The target was a SEC-C domain-containing protein from Gammaproteobacteria, or possibly one domain of it: MPEAVGNSCCCGSGLACAECCQPLLSGVRQAATASALMRSRYAAFAVDDAAYLLATWHPQTRPPQLKPQDLGDVQWLSLQITDVASGGEQDQHGEVEFIARYRMNGRVESHHERSRFSRVQGQWLYVDGGLLPTTAAVKTGRNARCECGSGRKYKQCCGRRSGAYDTL

The starting design was a minibinder of 76 residues: MKFELYRSYYGVEIYRFELENGELIEVYVAKDEDRNVYIMAYSPKRGRRLLTILKNLSELMILIMIHKLVKEFLKQ

Computed backbone of the complex, before any changes:
């Protein structure tokens, strides 16, 4: 089986998986910030890594089980982090707002969510999130993630072109 | 097919899929205090159908499940 963890770094950071999400997915390192955890969980969705999602999910809110087939049939196109509140290396709580674009059933759609994260015994964990509108009002967007050639690396770790660099 | 969150009412979220032939499929997502998630579909042509009951899902997982279940609902 291909190393899905090593090939999943399509989080829009512009880094190769080995320098971005792969160390997190493999367990070599833990996410230092809430936004780093968010990116790694997006990568886990993209490679159907249910175990990583469960391992980084707050025990009080996580599903009792999650299988790789629960994640499949989705082509993740891009991730854009649109806001971060707290969640730094010295914080115990954080929020990350993001837009994920995906293709499913032949259609490209967007998912806009503001997610909460908490650090428990030094580890950042996903707690829960709330849906946000996917309309133009949520396009606080940085044109820097468009295909303007601004120096942003499209999903180089996956070799796929995506629009998602949400930090410059 | 168009897809949107159409309405939220008393903790029930209603999504709407508009097919190319104009048929509307409504999908109702409700959560209870035990964190169970209920997903039910309806259209005038196809009737009402409970699609699944799931536990402790994130909003992103619920979205994925909605799409999967609508695809199966439409096969009928």

The binder laid its helix across the target's Phe45, Trp76, Tyr102 and His111, while the preceding binder loop met the target's Trp57, Tyr126 and Thr61 to Pro63. Every structure here was predicted, and every verdict on binding came from scoring those modelled interfaces, not from measurement. Each candidate was compared with its parent, the best design up to that point.

The first candidate combined Y15L and E59L. The binder's Tyr15, on a strand, only grazed target Leu131, while its Glu59, in the helix, lay against target Glu113, Gly130 and Leu131. Computed binding went down sharply. The binder could no longer be placed reliably, and the loss could not be assigned to either substitution alone.

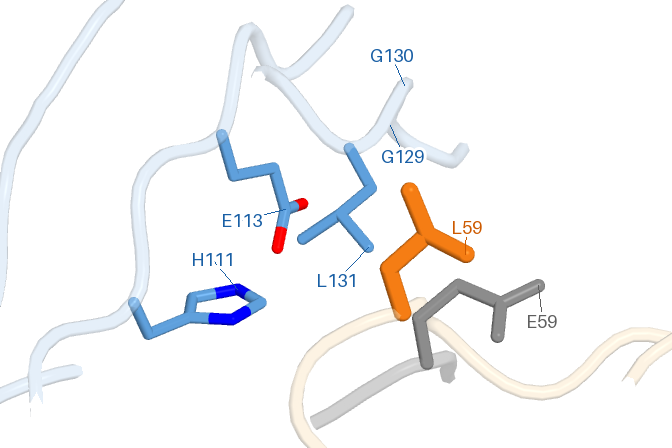
E59L is shown with the old side chain in gray, the new one in orange, and target residues including Glu113, Gly130 and Leu131 in blue. The close-ups each come from a single predicted structure, whose polar contacts are dashed; the discussion ignores those that don't recur across predictions.

Next came R35Y with S58D. The binder's strand residue Arg35 had rested on target Thr61, and its loop residue Ser58 on target Trp57 and Tyr126. This candidate ranked far worse, with no dependable bound arrangement. A short acid may have been hard to accommodate beside those aromatic rings, although replacing the arginine could also have mattered.

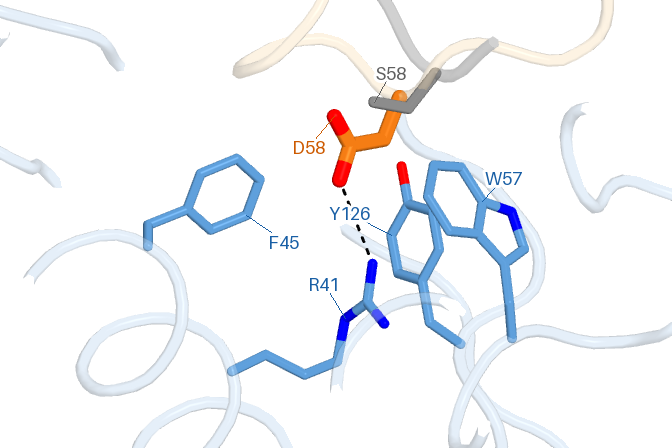
S58D appears beside the target's Arg41, Phe45, Trp57 and Tyr126.

N56M and I64L were then made together. In the binder's loop, Asn56 had touched target Thr61, Arg62 and Pro63, hydrogen bonding to the Arg62 backbone; in its helix, Ile64 had met target Phe45, Val74 and Trp76. The result was expected to be a weaker binder. Its placement was uncertain, and methionine's inability to donate that hydrogen bond was only one possible cause.

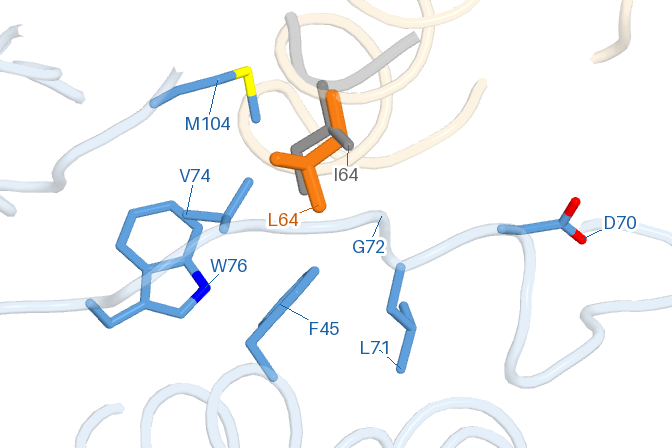
I64L is drawn with target residues including Phe45, Val74 and Trp76.

E59D kept the negative charge but shortened the binder side chain that reached target Glu113, Gly130 and Leu131. It was predicted to diminish binding, and no trustworthy complex emerged. Charge alone was apparently not enough here; glutamate's reach, or its greater preference for helices, may have counted.

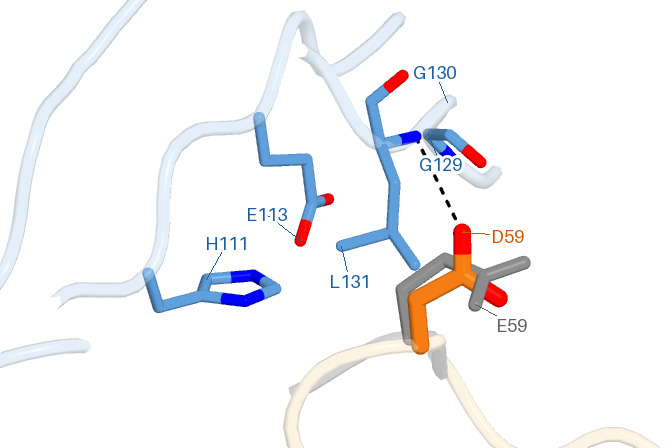
E59D is seen near the target's His111, Glu113 and Leu131.

Another candidate paired E13R, at a binder strand position that just brushed target Leu131, with S58E, where serine had met target Trp57 and Tyr126. Computed binding was essentially unchanged, and the parent was kept. Arg13 now leaned on Leu131. Glu58 touched the target's Phe45, Trp57 and Tyr126 and formed a salt bridge with its Arg41, but also approached its Glu113, so attraction and repulsion may have cancelled.

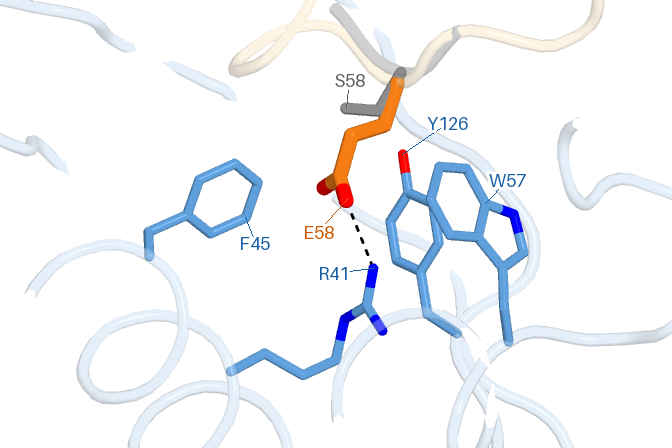
S58E is shown among the target's Arg41, Phe45, Trp57 and Tyr126.

L60R replaced the binder helix leucine that sat against target Phe45, Trp76 and His111. It was computed to be highly unfavorable. No reliable complex was available to inspect, but a charged guanidinium group would probably have paid heavily for leaving water to enter this aromatic pocket.

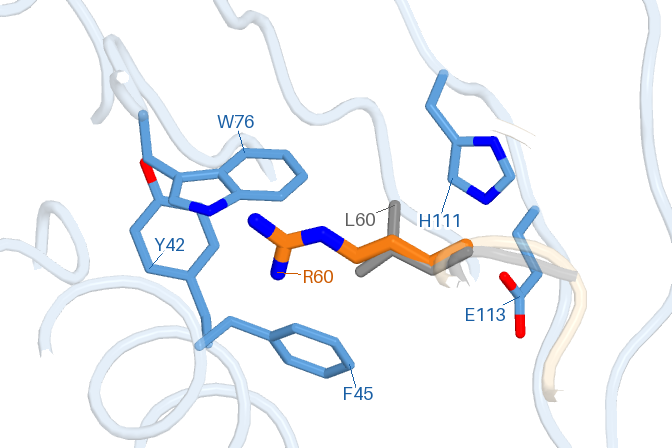
L60R, laid onto the parent's pose, appears with the target's Phe45, Trp76 and His111.

S58L put a larger, nonpolar side chain where the binder's serine had contacted target Trp57 and Tyr126. The candidate ranked far worse and could not be positioned with confidence. Perhaps branched leucine crowded the site, or perhaps this spot just ahead of the helix needed a polar group.

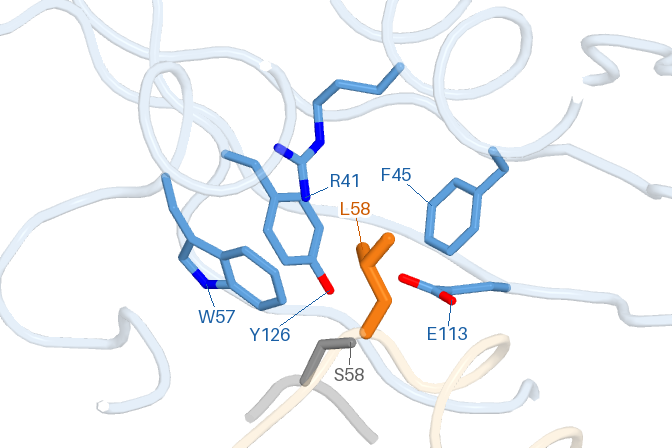
S58L is drawn beside the target's Trp57, Glu113 and Tyr126.

With N56I, the binder exchanged the amide that had lain along target Thr61 to Pro63 and bonded to the Arg62 backbone. Computed binding went down. The binder shifted, and Ile56 touched only Pro63. Like methionine, isoleucine lacked a side-chain donor, suggesting that the hydrogen bond had helped hold the loop in place.

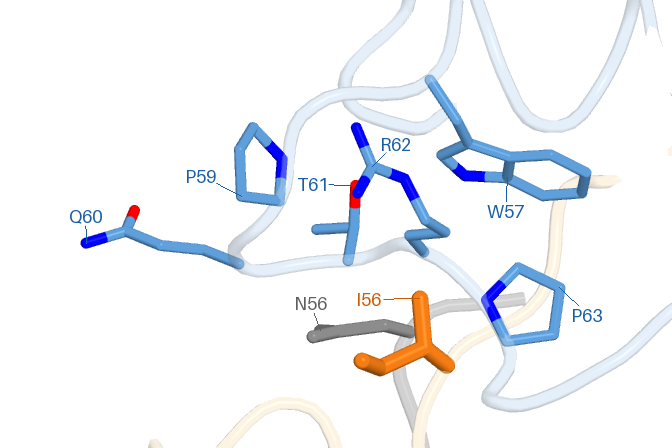
N56I is shown near target Thr61, Arg62 and Pro63, with the old binder laid onto the new pose.

L60I moved the branch point of the binder side chain facing target Phe45, Trp76 and His111. This candidate ranked better and became the parent. Ile60 kept those partners and added target Phe98, so its shape probably suited the pocket more closely. The gain came even though binder Ile64 lost touch with target Phe45 and Trp76, and binder His67 stopped resting on target Tyr102.

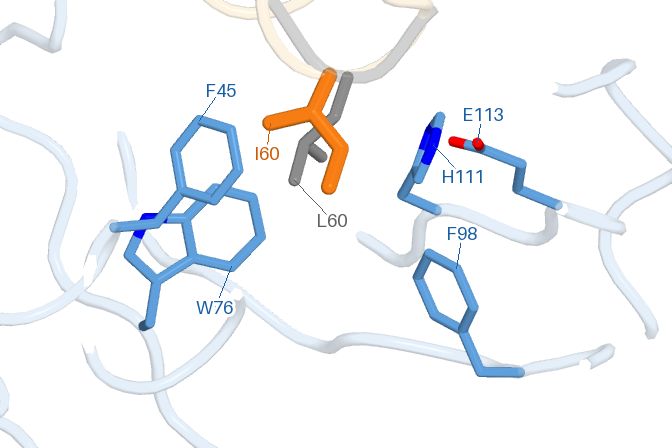
L60I appears among the target's Phe45, Trp76, Phe98 and His111.

On that background came L5Q and L63I. Leu5, on the binder's first strand, had scarcely reached target Leu131, and Leu63, in its helix, had contacted target Tyr102 and His111. The pair was predicted to boost binding greatly, and both were carried forward. Gln5 settled against Leu131 and hydrogen bonded to the backbone of target Leu132, while Ile63 kept Tyr102. The binder's Tyr15 also engaged Leu131, its Ile64 regained Trp76, and its His67 regained Tyr102. Glutamine may have fastened the binder's sheet to this target loop, though its contribution was not separated from that of Ile63.

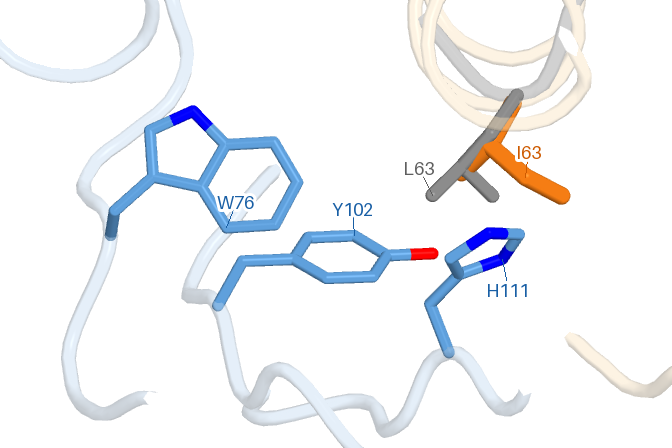
L63I is seen with the target's Trp76, Tyr102 and His111.

The following candidate carried S8M and I60M. The binder's Ser8, on the first strand, had no lasting target contact, whereas its Ile60 met target Phe45, Trp76, Phe98 and His111. The combination was computed to be unfavorable. Met8 found no steady partner, Met60 traded His111 for target Tyr42, and binder Gln5 and Tyr15 lost their hold around target Leu131. Either methionine might have disturbed that edge of the interface.

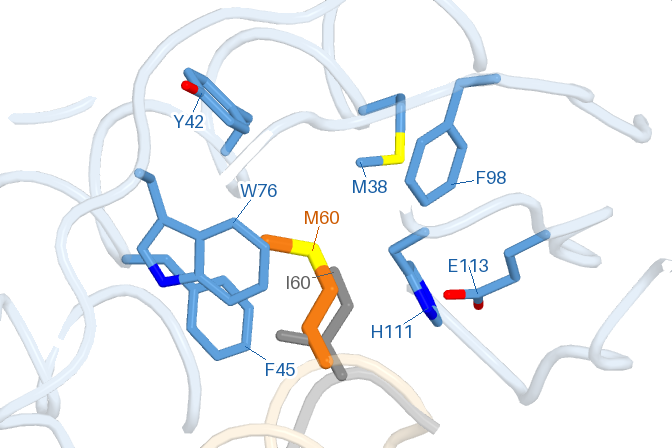
I60M is drawn with target residues including Tyr42, Phe45, Trp76 and Phe98.

Q5L and I60L restored the binder's original leucines, replacing the glutamine at target Leu131 and Leu132 and the isoleucine in the aromatic pocket. This was expected to be a much weaker binder. Leu5 only skimmed Leu131, without the hydrogen bond, while Leu60 kept the same pocket partners, including Phe98. Simply reaching Phe98 thus seemed insufficient, and Ile63 could not maintain the parent's standing by itself.

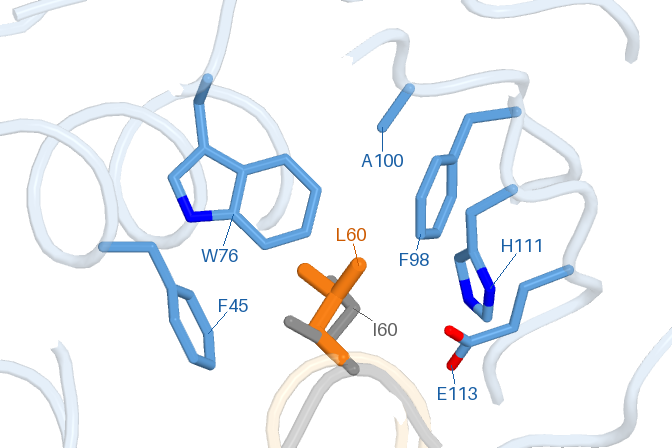
I60L is shown amid the target's Phe45, Trp76, Phe98 and His111.

S58L was then made in the current parent, whose Ser58 still lay against target Trp57 and Tyr126. Computed binding fell steeply, again without a credible placement. Seeing this in both backgrounds pointed to a local problem with leucine's shape or lack of polarity.

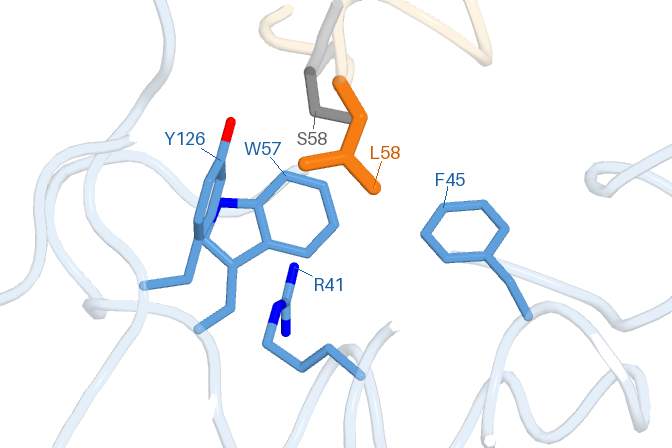
S58L appears next to the target's Arg41, Phe45, Trp57 and Tyr126.

S8M, on its own, changed the binder serine that had no persistent partner on the target. It ranked worse. Met8 had none either, yet binder Tyr15, Ile64 and His67 lost contact with target Leu131, Trp76 and Tyr102, respectively. Local contacts did not explain this, but it meant the earlier double-methionine result could not be blamed on I60M alone.

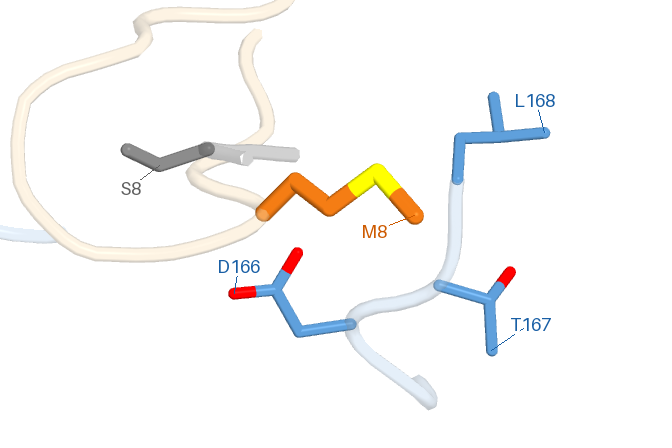
S8M is drawn with the target's Asp166, Thr167 and Leu168.

E13R reversed the charge of a binder strand residue that by now rested on target Leu131. The substitution was predicted to diminish binding. Arg13 kept that contact, and binder His67 gained a hydrogen bond to target Asn105, but binder Gln5 and Tyr15 came away from Leu131 and the bond to target Leu132 disappeared. Arginine may have displaced its neighbors from the target loop.

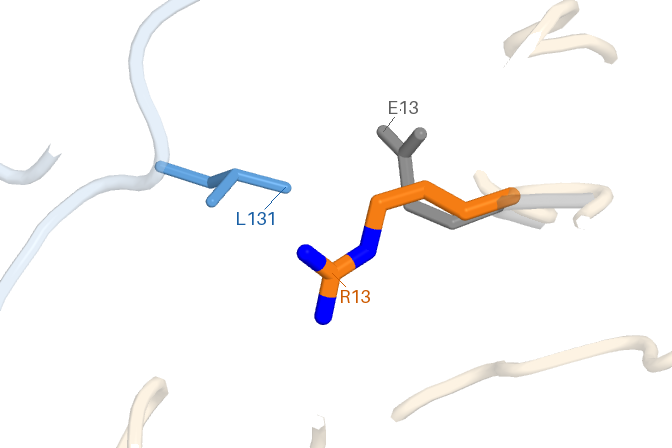
E13R is seen beside target Leu131, with the old binder laid onto the new pose.

E59K reversed a charge in the binder's helix, where glutamate touched target Glu113 and Leu131. It ranked far worse. Lys59 met target Gly129 and Leu131 instead of pairing with Glu113, the binder moved, and its Asn56 let go of target Thr61 and Arg62, hydrogen bond included. A seemingly complementary charge had apparently upset the seating of the nearby loop.

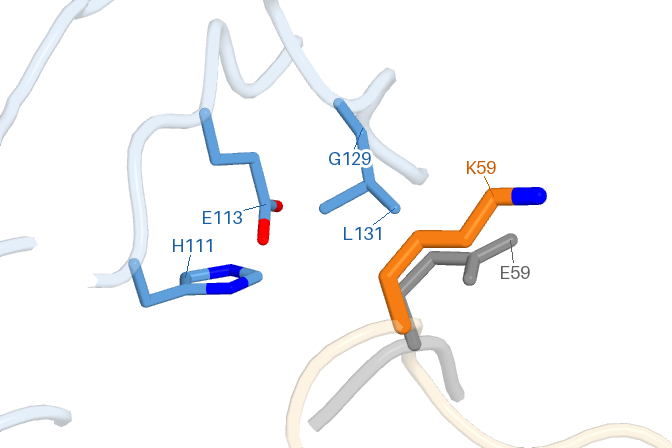
E59K appears with target Glu113, Gly129 and Leu131, the old binder laid onto the new pose.

E13H and E59A replaced the binder glutamates adjoining target Leu131, the latter also touching target Glu113. Computed binding went down. His13 contacted target Leu131 and Leu168, and binder Gln5 gained a hydrogen bond to the backbone of target Thr134, but Ala59 kept only Glu113. Alanine's short reach was a plausible cause, although histidine could have shared responsibility.

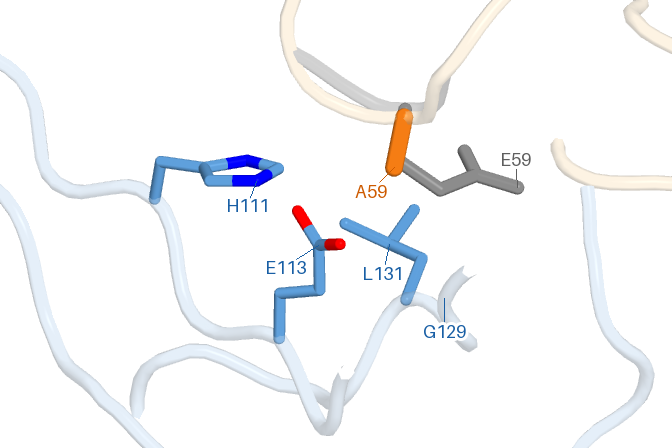
E59A is shown near the target's His111, Glu113, Gly129 and Leu131.

The best design overall therefore carried L5Q, L60I and L63I. It ranked far better than the start, with a confidently predicted interface, and had this sequence: MKFEQYRSYYGVEIYRFELENGELIEVYVAKDEDRNVYIMAYSPKRGRRLLTILKNLSEIMIIIMIHKLVKEFLKQ

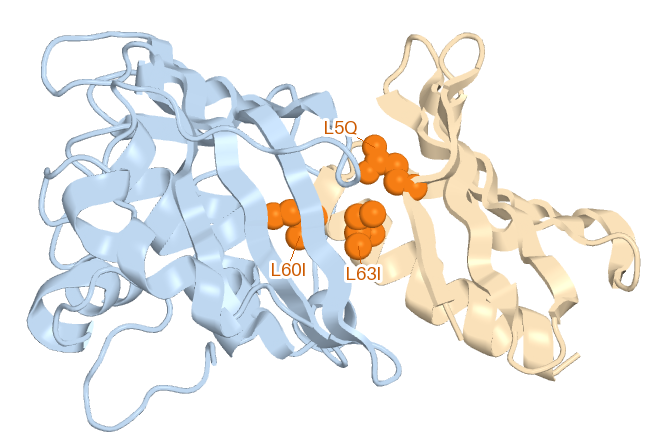
The whole final complex is shown with the target in pale blue, the binder in pale orange, and the side chains changed by L5Q, L60I and L63I as orange spheres.

So what did this target want from a binder? At the center, the predictions favored a hydrophobic helix face, with Ile60 in the pocket of target Phe45, Trp76, Phe98 and His111. Around it, binder Met61 met target Phe45, Leu66 and Leu71, binder Ile63 met target Tyr102, and binder Ile64 met target Val74 and Trp76. Farther along, the binder's His67 touched target Tyr102 and Met104, and its Lys68 formed a salt bridge with target Asp73, though these positions, like Met61, were never varied.

At the edges, the predictions favored amides able to hydrogen bond to the target's backbone: binder Asn56 to Arg62 and, in a change never tested alone, binder Gln5 to Leu132. They also favored keeping the binder's small, polar Ser58, and its Glu13, Tyr15 and Glu59 gathered around target Leu131.

The binder choices to avoid, by these predictions, were arginine at 60 or 13, leucine at 58, nonpolar replacements at 56, a shortened or positive side chain at 59, and methionine at 8. Overall, the best modelled binding came from a closely fitted hydrophobic center with its polar edge contacts intact.